A thioesterase surface with a greasy groove and charged edges: design review of a 64-residue minibinder

The target is a thioesterase, or one domain of it, from a family of enzymes that cleave thioester bonds. The binding site sets a mixed chemical problem. A strand and a helix offer nonpolar side chains that want to be covered, charged residues sit close by, and glycine-rich loops expose backbone that has its own hydrogen-bonding needs. A binder has to bury grease without stranding charge. Everything below, shapes and binding effects alike, comes from computation and not from the bench, however reasonable it looks.

Target sequence: MTHEPTASGAVDERLSDRGTGELATKMGMEITELSAERAVGSIPVEGNRQPVGLLHGGAYVVLAESLGSMAANVHAGPGRYAVGIELSASHSRSATSGRVTGTCTAIHLGGTLTTHEIVLTDDEGRRCSTVRITNMIRERR

Starting binder sequence: LIVVQPYEFDPDLDDTENSPGGRKRLPPVQVKTEAEAEAAIAAARAAAPDLSKLEIQVFVFPQN

The two are predicted to dock like this:
């Protein structure tokens, strides 16, 4: 049993075994693009409403965090992982129905830190929220 | 959604932009089926100049 190429052609299925995780699953999150530079996903307004009936302000943040974290983890690569250390969000328009789409783009992809911007839009393409997240790249032990 | 993300490992690379831990990202492939993902993995292996330096991560997101 000599040739299991332990370093060669190895497939690391991080994130893939759990999909987006329990919270994202409960929220109905769907991911449609993923790279270190760009990620796109969405959540429905239905099931994620605050008491008055608008999409919960925190729901934008969970979607944005998920996209930024996944993109940062692609950048981190095998043997490393990304940890969110800072996030800021400015909510500017409410969403009342349909889905909200997050579009995540990289601002900076470094050896230690990454920064991504996530713009959250409604079904008509109107900006509802703007999020910036910083992740720190850590070595897996 | 299935994303096949290959990396080239070079222990001599600086731990800088686009090469954390000596891993340079190669172009990823987004596909929708497992068969397409297997084809993308095979293509990455066939294209690698040094298979011992190739690492591949697969990200799988169910659509509901």

On the target, the strand runs through I31, T32, E33 and L34, and the helix carries M70, V74, H75 and A76. Nearby loops supply G9, V11, P78 and G111, while E37 and R80 bring charge. The binder answers with four strands, one helix and their connecting loops. Each round below changes the parent sequence, meaning the best-ranked design so far, and a mutation is carried forward only if its round ranks better than that parent.

The first round makes the mutation P20→V. P20 lies in a binder loop, where it rests against H75 and A76 of the target. The new sequence ranks better and becomes the parent. V20 still sits against H75, though its modelled contact with A76 is gone, and nearby the binder's D15 trades a salt bridge with the target's R80 for contact with G111. Valine keeps the spot nonpolar, as proline did, but the contacts alone don't explain the gain.

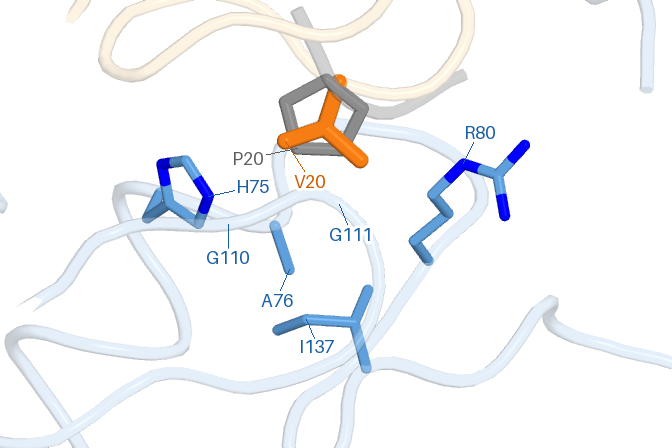
P20→V beside target residues H75, A76 and R80, with the old side chain in gray, the new one in orange and the target in blue. In every panel, a dashed line is a polar contact in that particular model; a bond that most other predictions lack is treated as absent in the text.

Next come two mutations together, D15→N and V20→Q. In the parent sequence D15 touches G111 and V20 touches H75, both on the target. The pair ranks worse, so the parent stays. Q20 gains hydrogen bonds to H75 and R80, while N15 loses any steady contact. One likely reason is that a polar amide gives up the nonpolar character that valine brings to this spot, but the two changes can't be separated here.

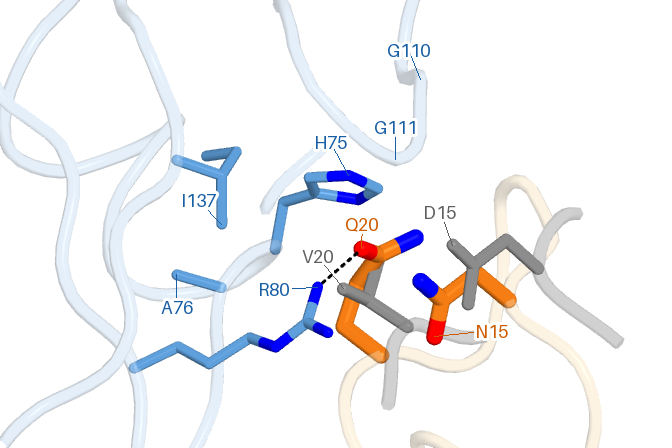
D15→N and V20→Q near target residues H75, R80 and G111.

The mutation R25→H falls on the second strand. R25 is a busy residue: it lies along A36 and V74, forms a salt bridge with the target's E37 and hydrogen-bonds to H75. With histidine there, the design ranks worse and is set aside. H25 keeps to H75, reaching its backbone with a hydrogen bond, but the link to E37 disappears. Histidine is shorter than arginine and mostly uncharged at neutral pH, which probably makes it a poor partner for that glutamate.

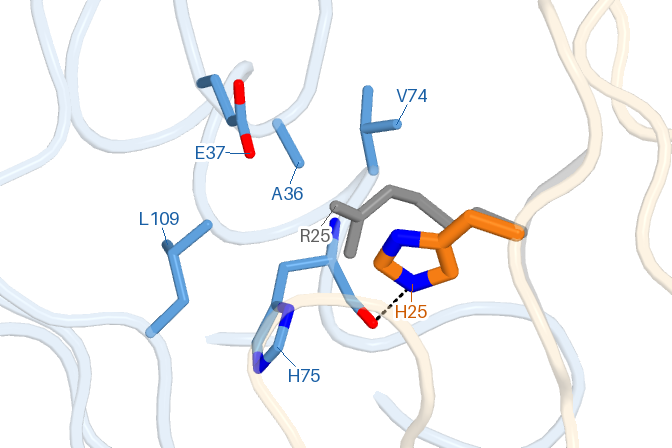
R25→H among target residues E37, V74 and H75.

Two mutations arrive together in the following round, L1→K on the first strand and I41→R on the helix. L1 covers I31, T32 and E33 of the target, and I41 rests on V11. The double mutant ranks far worse, and the parent is unchanged. The model can't place this binder with confidence, so there are no new contacts to read. Putting charge in place of two nonpolar side chains is a plausible cause, though the round doesn't say which one matters more.

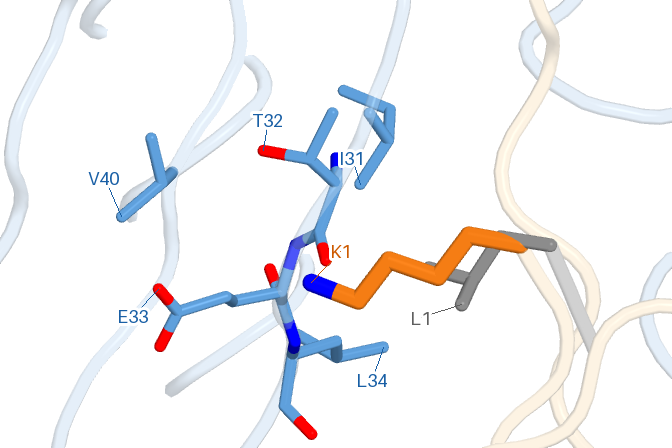
L1→K, with the variant laid onto the earlier design's pose, near target residues I31, T32 and E33.

F9→Y adds a single hydroxyl to a first-strand residue whose ring leans on the target's P5. The result ranks about level with the parent sequence, which is kept. Y9 has no steady contact with the target in the model. Since the two side chains are so alike in size and both aromatic, a small effect is unsurprising.

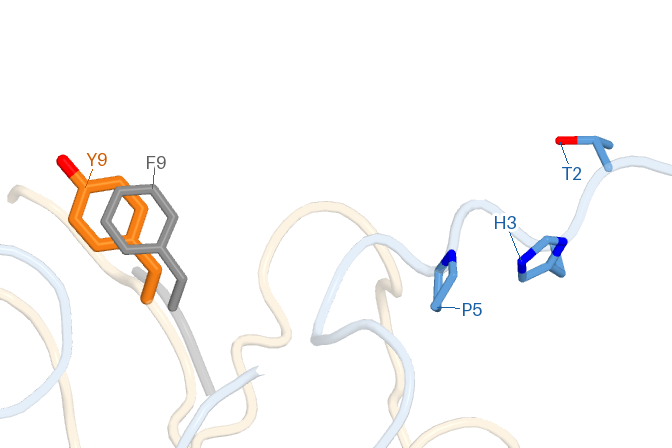
F9→Y near target residues T2, H3 and P5.

On the fourth strand, E55→K reverses a charge. E55 lies against P78 of the target. The mutant ranks worse and is not carried forward, even though K55 keeps P78 and adds contact and a salt bridge with the target's D12. The contacts offer no explanation for the loss; a newly drawn salt bridge is evidently no guarantee of a better predicted binder.

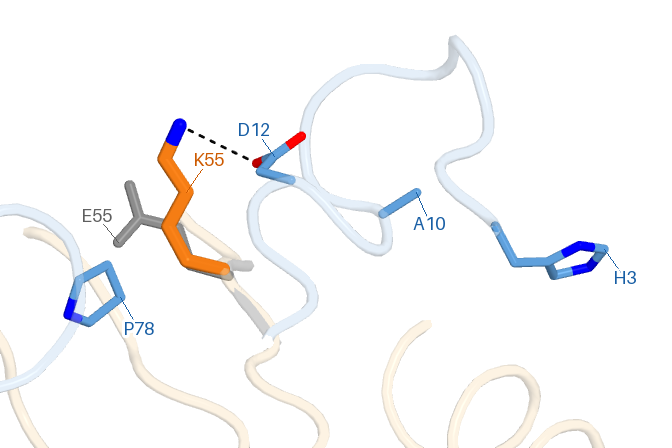
E55→K near target residues D12 and P78.

Q63→F replaces a polar residue near the binder's C-terminus with a large aromatic one. Q63 makes only slight contact with the target's E30. This version ranks about the same as the parent, which stays in place. F63 finds no steady partner on the target, so its extra nonpolar surface probably goes unused.

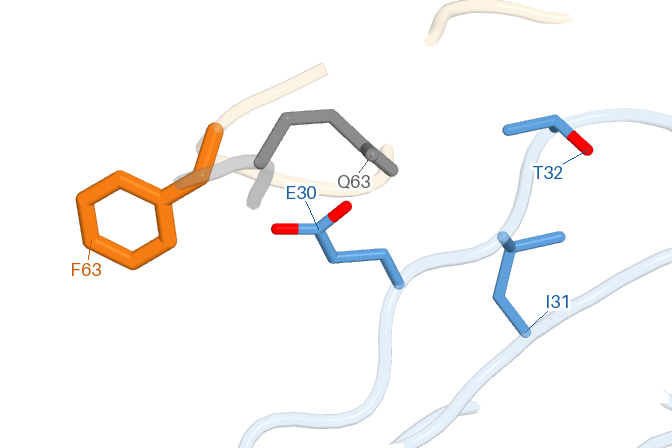
Q63→F near target residues E30, I31 and T32.

In I56→A, a fourth-strand side chain is cut back to a methyl group. I56 sits against the target's V11. The change leaves the ranking roughly where it was, and the parent sequence stands. A56 only grazes V11 and D12, as its small size would suggest, so the predicted binding seems to lean little on the larger isoleucine.

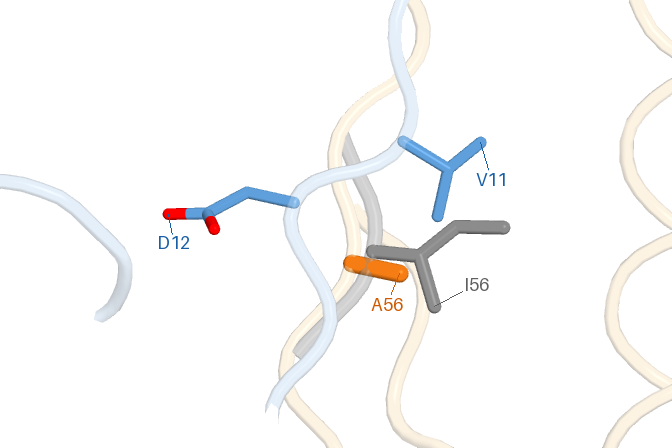
I56→A near target residues V11 and D12.

P62→L is a loop mutation at the edge of the site, where P62 lightly brushes G19 of the target. It ranks on a par with the parent and is not adopted. L62 makes an equally slight contact, now with D17. One nonpolar residue has replaced another where little is being held, which may be why nothing much moves.

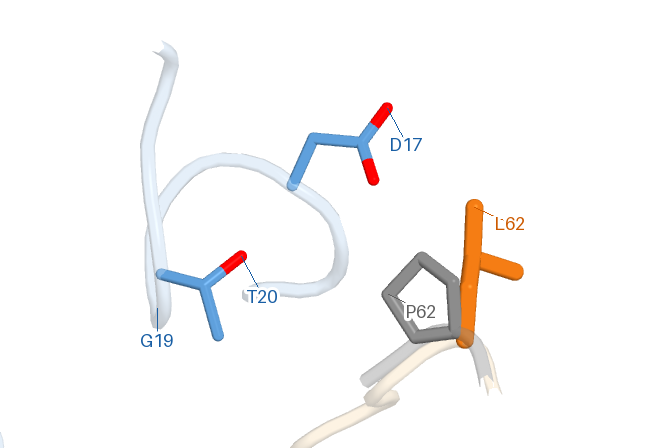
P62→L near target residues D17, G19 and T20.

G21→Y puts a large aromatic side chain on a loop position next to V20. G21 has only a faint contact with the target's R80. The mutant ranks worse, so glycine remains. Y21 does lie against R80, which means added contact comes with a poorer prediction. The contacts don't say why; the bulk of tyrosine may simply be unwelcome in this loop.

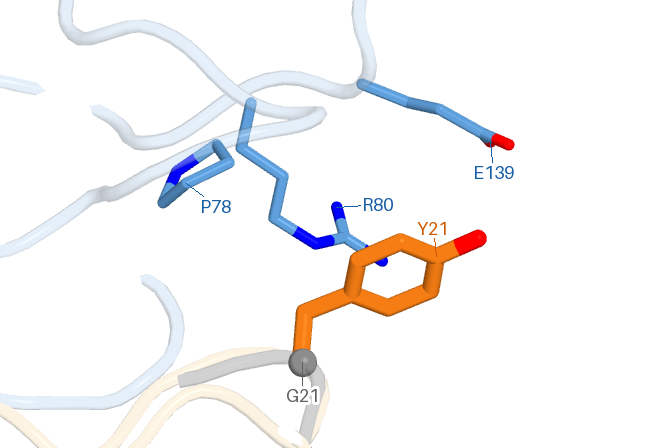
G21→Y near target residues P78 and R80.

The same tyrosine returns in a pair, L1→I with G21→Y. L1 covers I31, T32 and E33, and G21 still only skims R80. Together they rank worse, and the parent holds. I1 keeps all three of L1's contacts, and Y21 again rests on R80. Because G21→Y also ranks worse alone, the tyrosine is a reasonable suspect, but the effect of isoleucine at position 1 remains unknown.

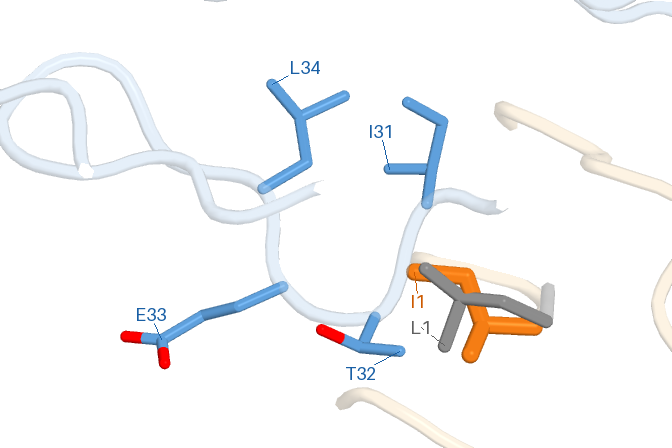
L1→I near target residues I31, T32 and E33.

L51→I exchanges two nonpolar side chains of the same size in a binder loop. The backbone of L51 hydrogen-bonds with the backbone of G9 on the target. The swap ranks about equal to the parent sequence and goes no further. In the model that backbone bond is lost, and I51 merely skims A7. The level result suggests that this one bond carries little of the predicted affinity.

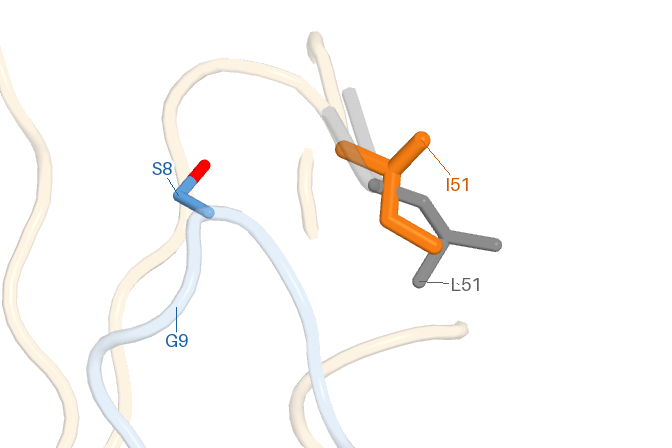
L51→I near target residues S8 and G9.

I41→V trims one carbon from a helix residue that sits against V11 of the target. It also ranks level, and the parent stays. V41 keeps the contact with V11, as might be expected of a slightly smaller side chain that is still nonpolar.

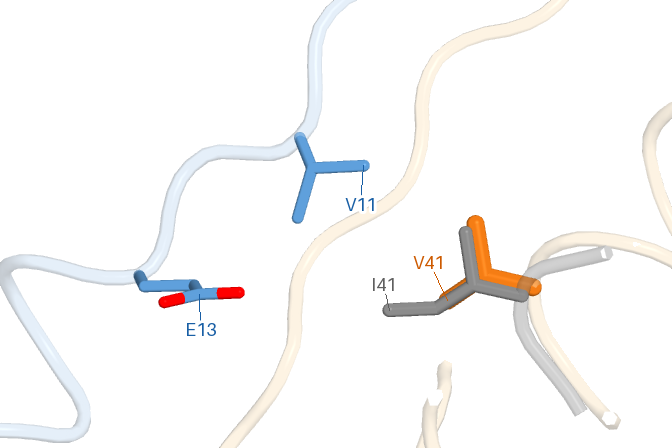
I41→V near target residues V11 and E13.

The next pair is Q30→N on the third strand and S52→R in a loop. The side chain of Q30 hydrogen-bonds to the backbone of T32 and L34 and lies along E33, while S52 has faint contacts with P5, T6 and G9. The double mutant ranks about the same as the parent, so neither change is kept. N30 holds on to the L34 backbone but not T32, perhaps because its side chain is shorter, and R52 settles on nothing. Whether one change offsets the other can't be told.

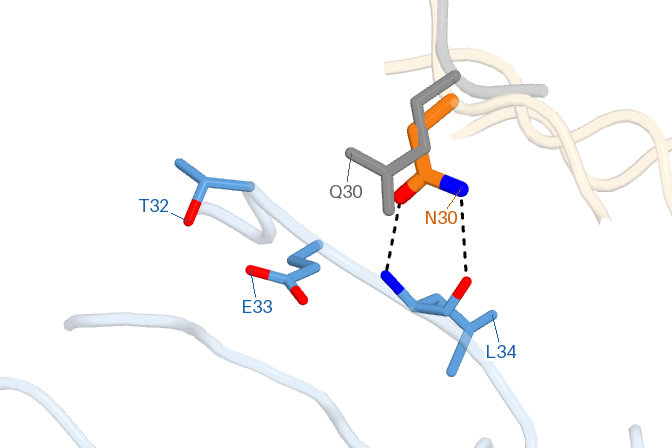
Q30→N near target residues T32, E33 and L34.

Q5→K adds a positive charge to the middle of the first strand, where Q5 lies against V74 of the target. This single mutation ranks far worse, and the parent is retained. The model gives no trustworthy placement for the mutant, so its contacts can't be read. A likely reason is that lysine's charge is costly to bury next to nonpolar V74, where neutral glutamine is tolerated.

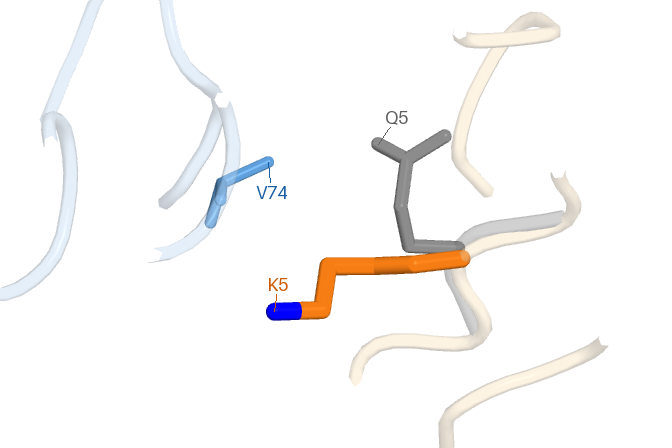
Q5→K near target residue V74.

T16→D and R23→W are made together. T16, in a loop, lightly touches H75 and L109, and R23, on the second strand, lies against H3 and P78. The pair ranks better and becomes the new parent. D16 has the same light contacts as T16, whereas W23 now covers P5 and P78. A broad aromatic ring suits proline surfaces well, which may account for the gain, but neither mutation is tested alone.

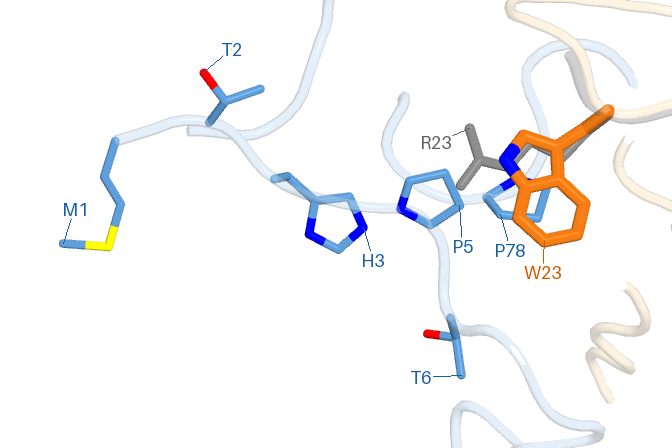
R23→W near target residues H3, P5 and P78.

That sequence is the overall best. It carries P20→V, T16→D and R23→W, and it ranks far better than the starting design, with a confidently modelled interface.

Final binder sequence: LIVVQPYEFDPDLDDDENSVGGWKRLPPVQVKTEAEAEAAIAAARAAAPDLSKLEIQVFVFPQN

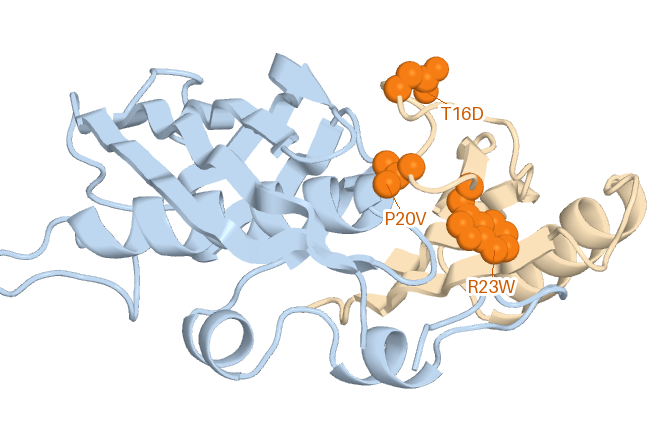
The whole final complex, target in pale blue and binder in pale orange, with the side chains that differ from the start as orange spheres.

What does this target want from a binder? The predictions favor a nonpolar first-strand end at L1 over I31 and T32, and a neutral residue at position 5 beside V74; lysine fails badly at 5, and at 1 it fails in company with I41→R. They favor arginine at 25, long and charged enough to reach E37. Position 20 does best with valine against H75, and glutamine there is doubtful, having been tried only alongside D15→N. At 23, tryptophan over P5 and P78 looks promising, with credit still shared with D16. Keep G21 small and leave E55 acidic, since tyrosine and lysine there rank worse despite added contacts. Positions 9, 41, 51, 56, 62 and 63 tolerate the modest changes tried, so they are poor places to look for large gains. Y7, V58, F59 and F61 make up much of the remaining modelled interface, F61 reaching L34 and M70, but they are never varied, so their importance is presumed and not tested. Above all, avoid placing new positive charge against the nonpolar strand and helix, and don't take an extra contact or salt bridge as proof of a better binder.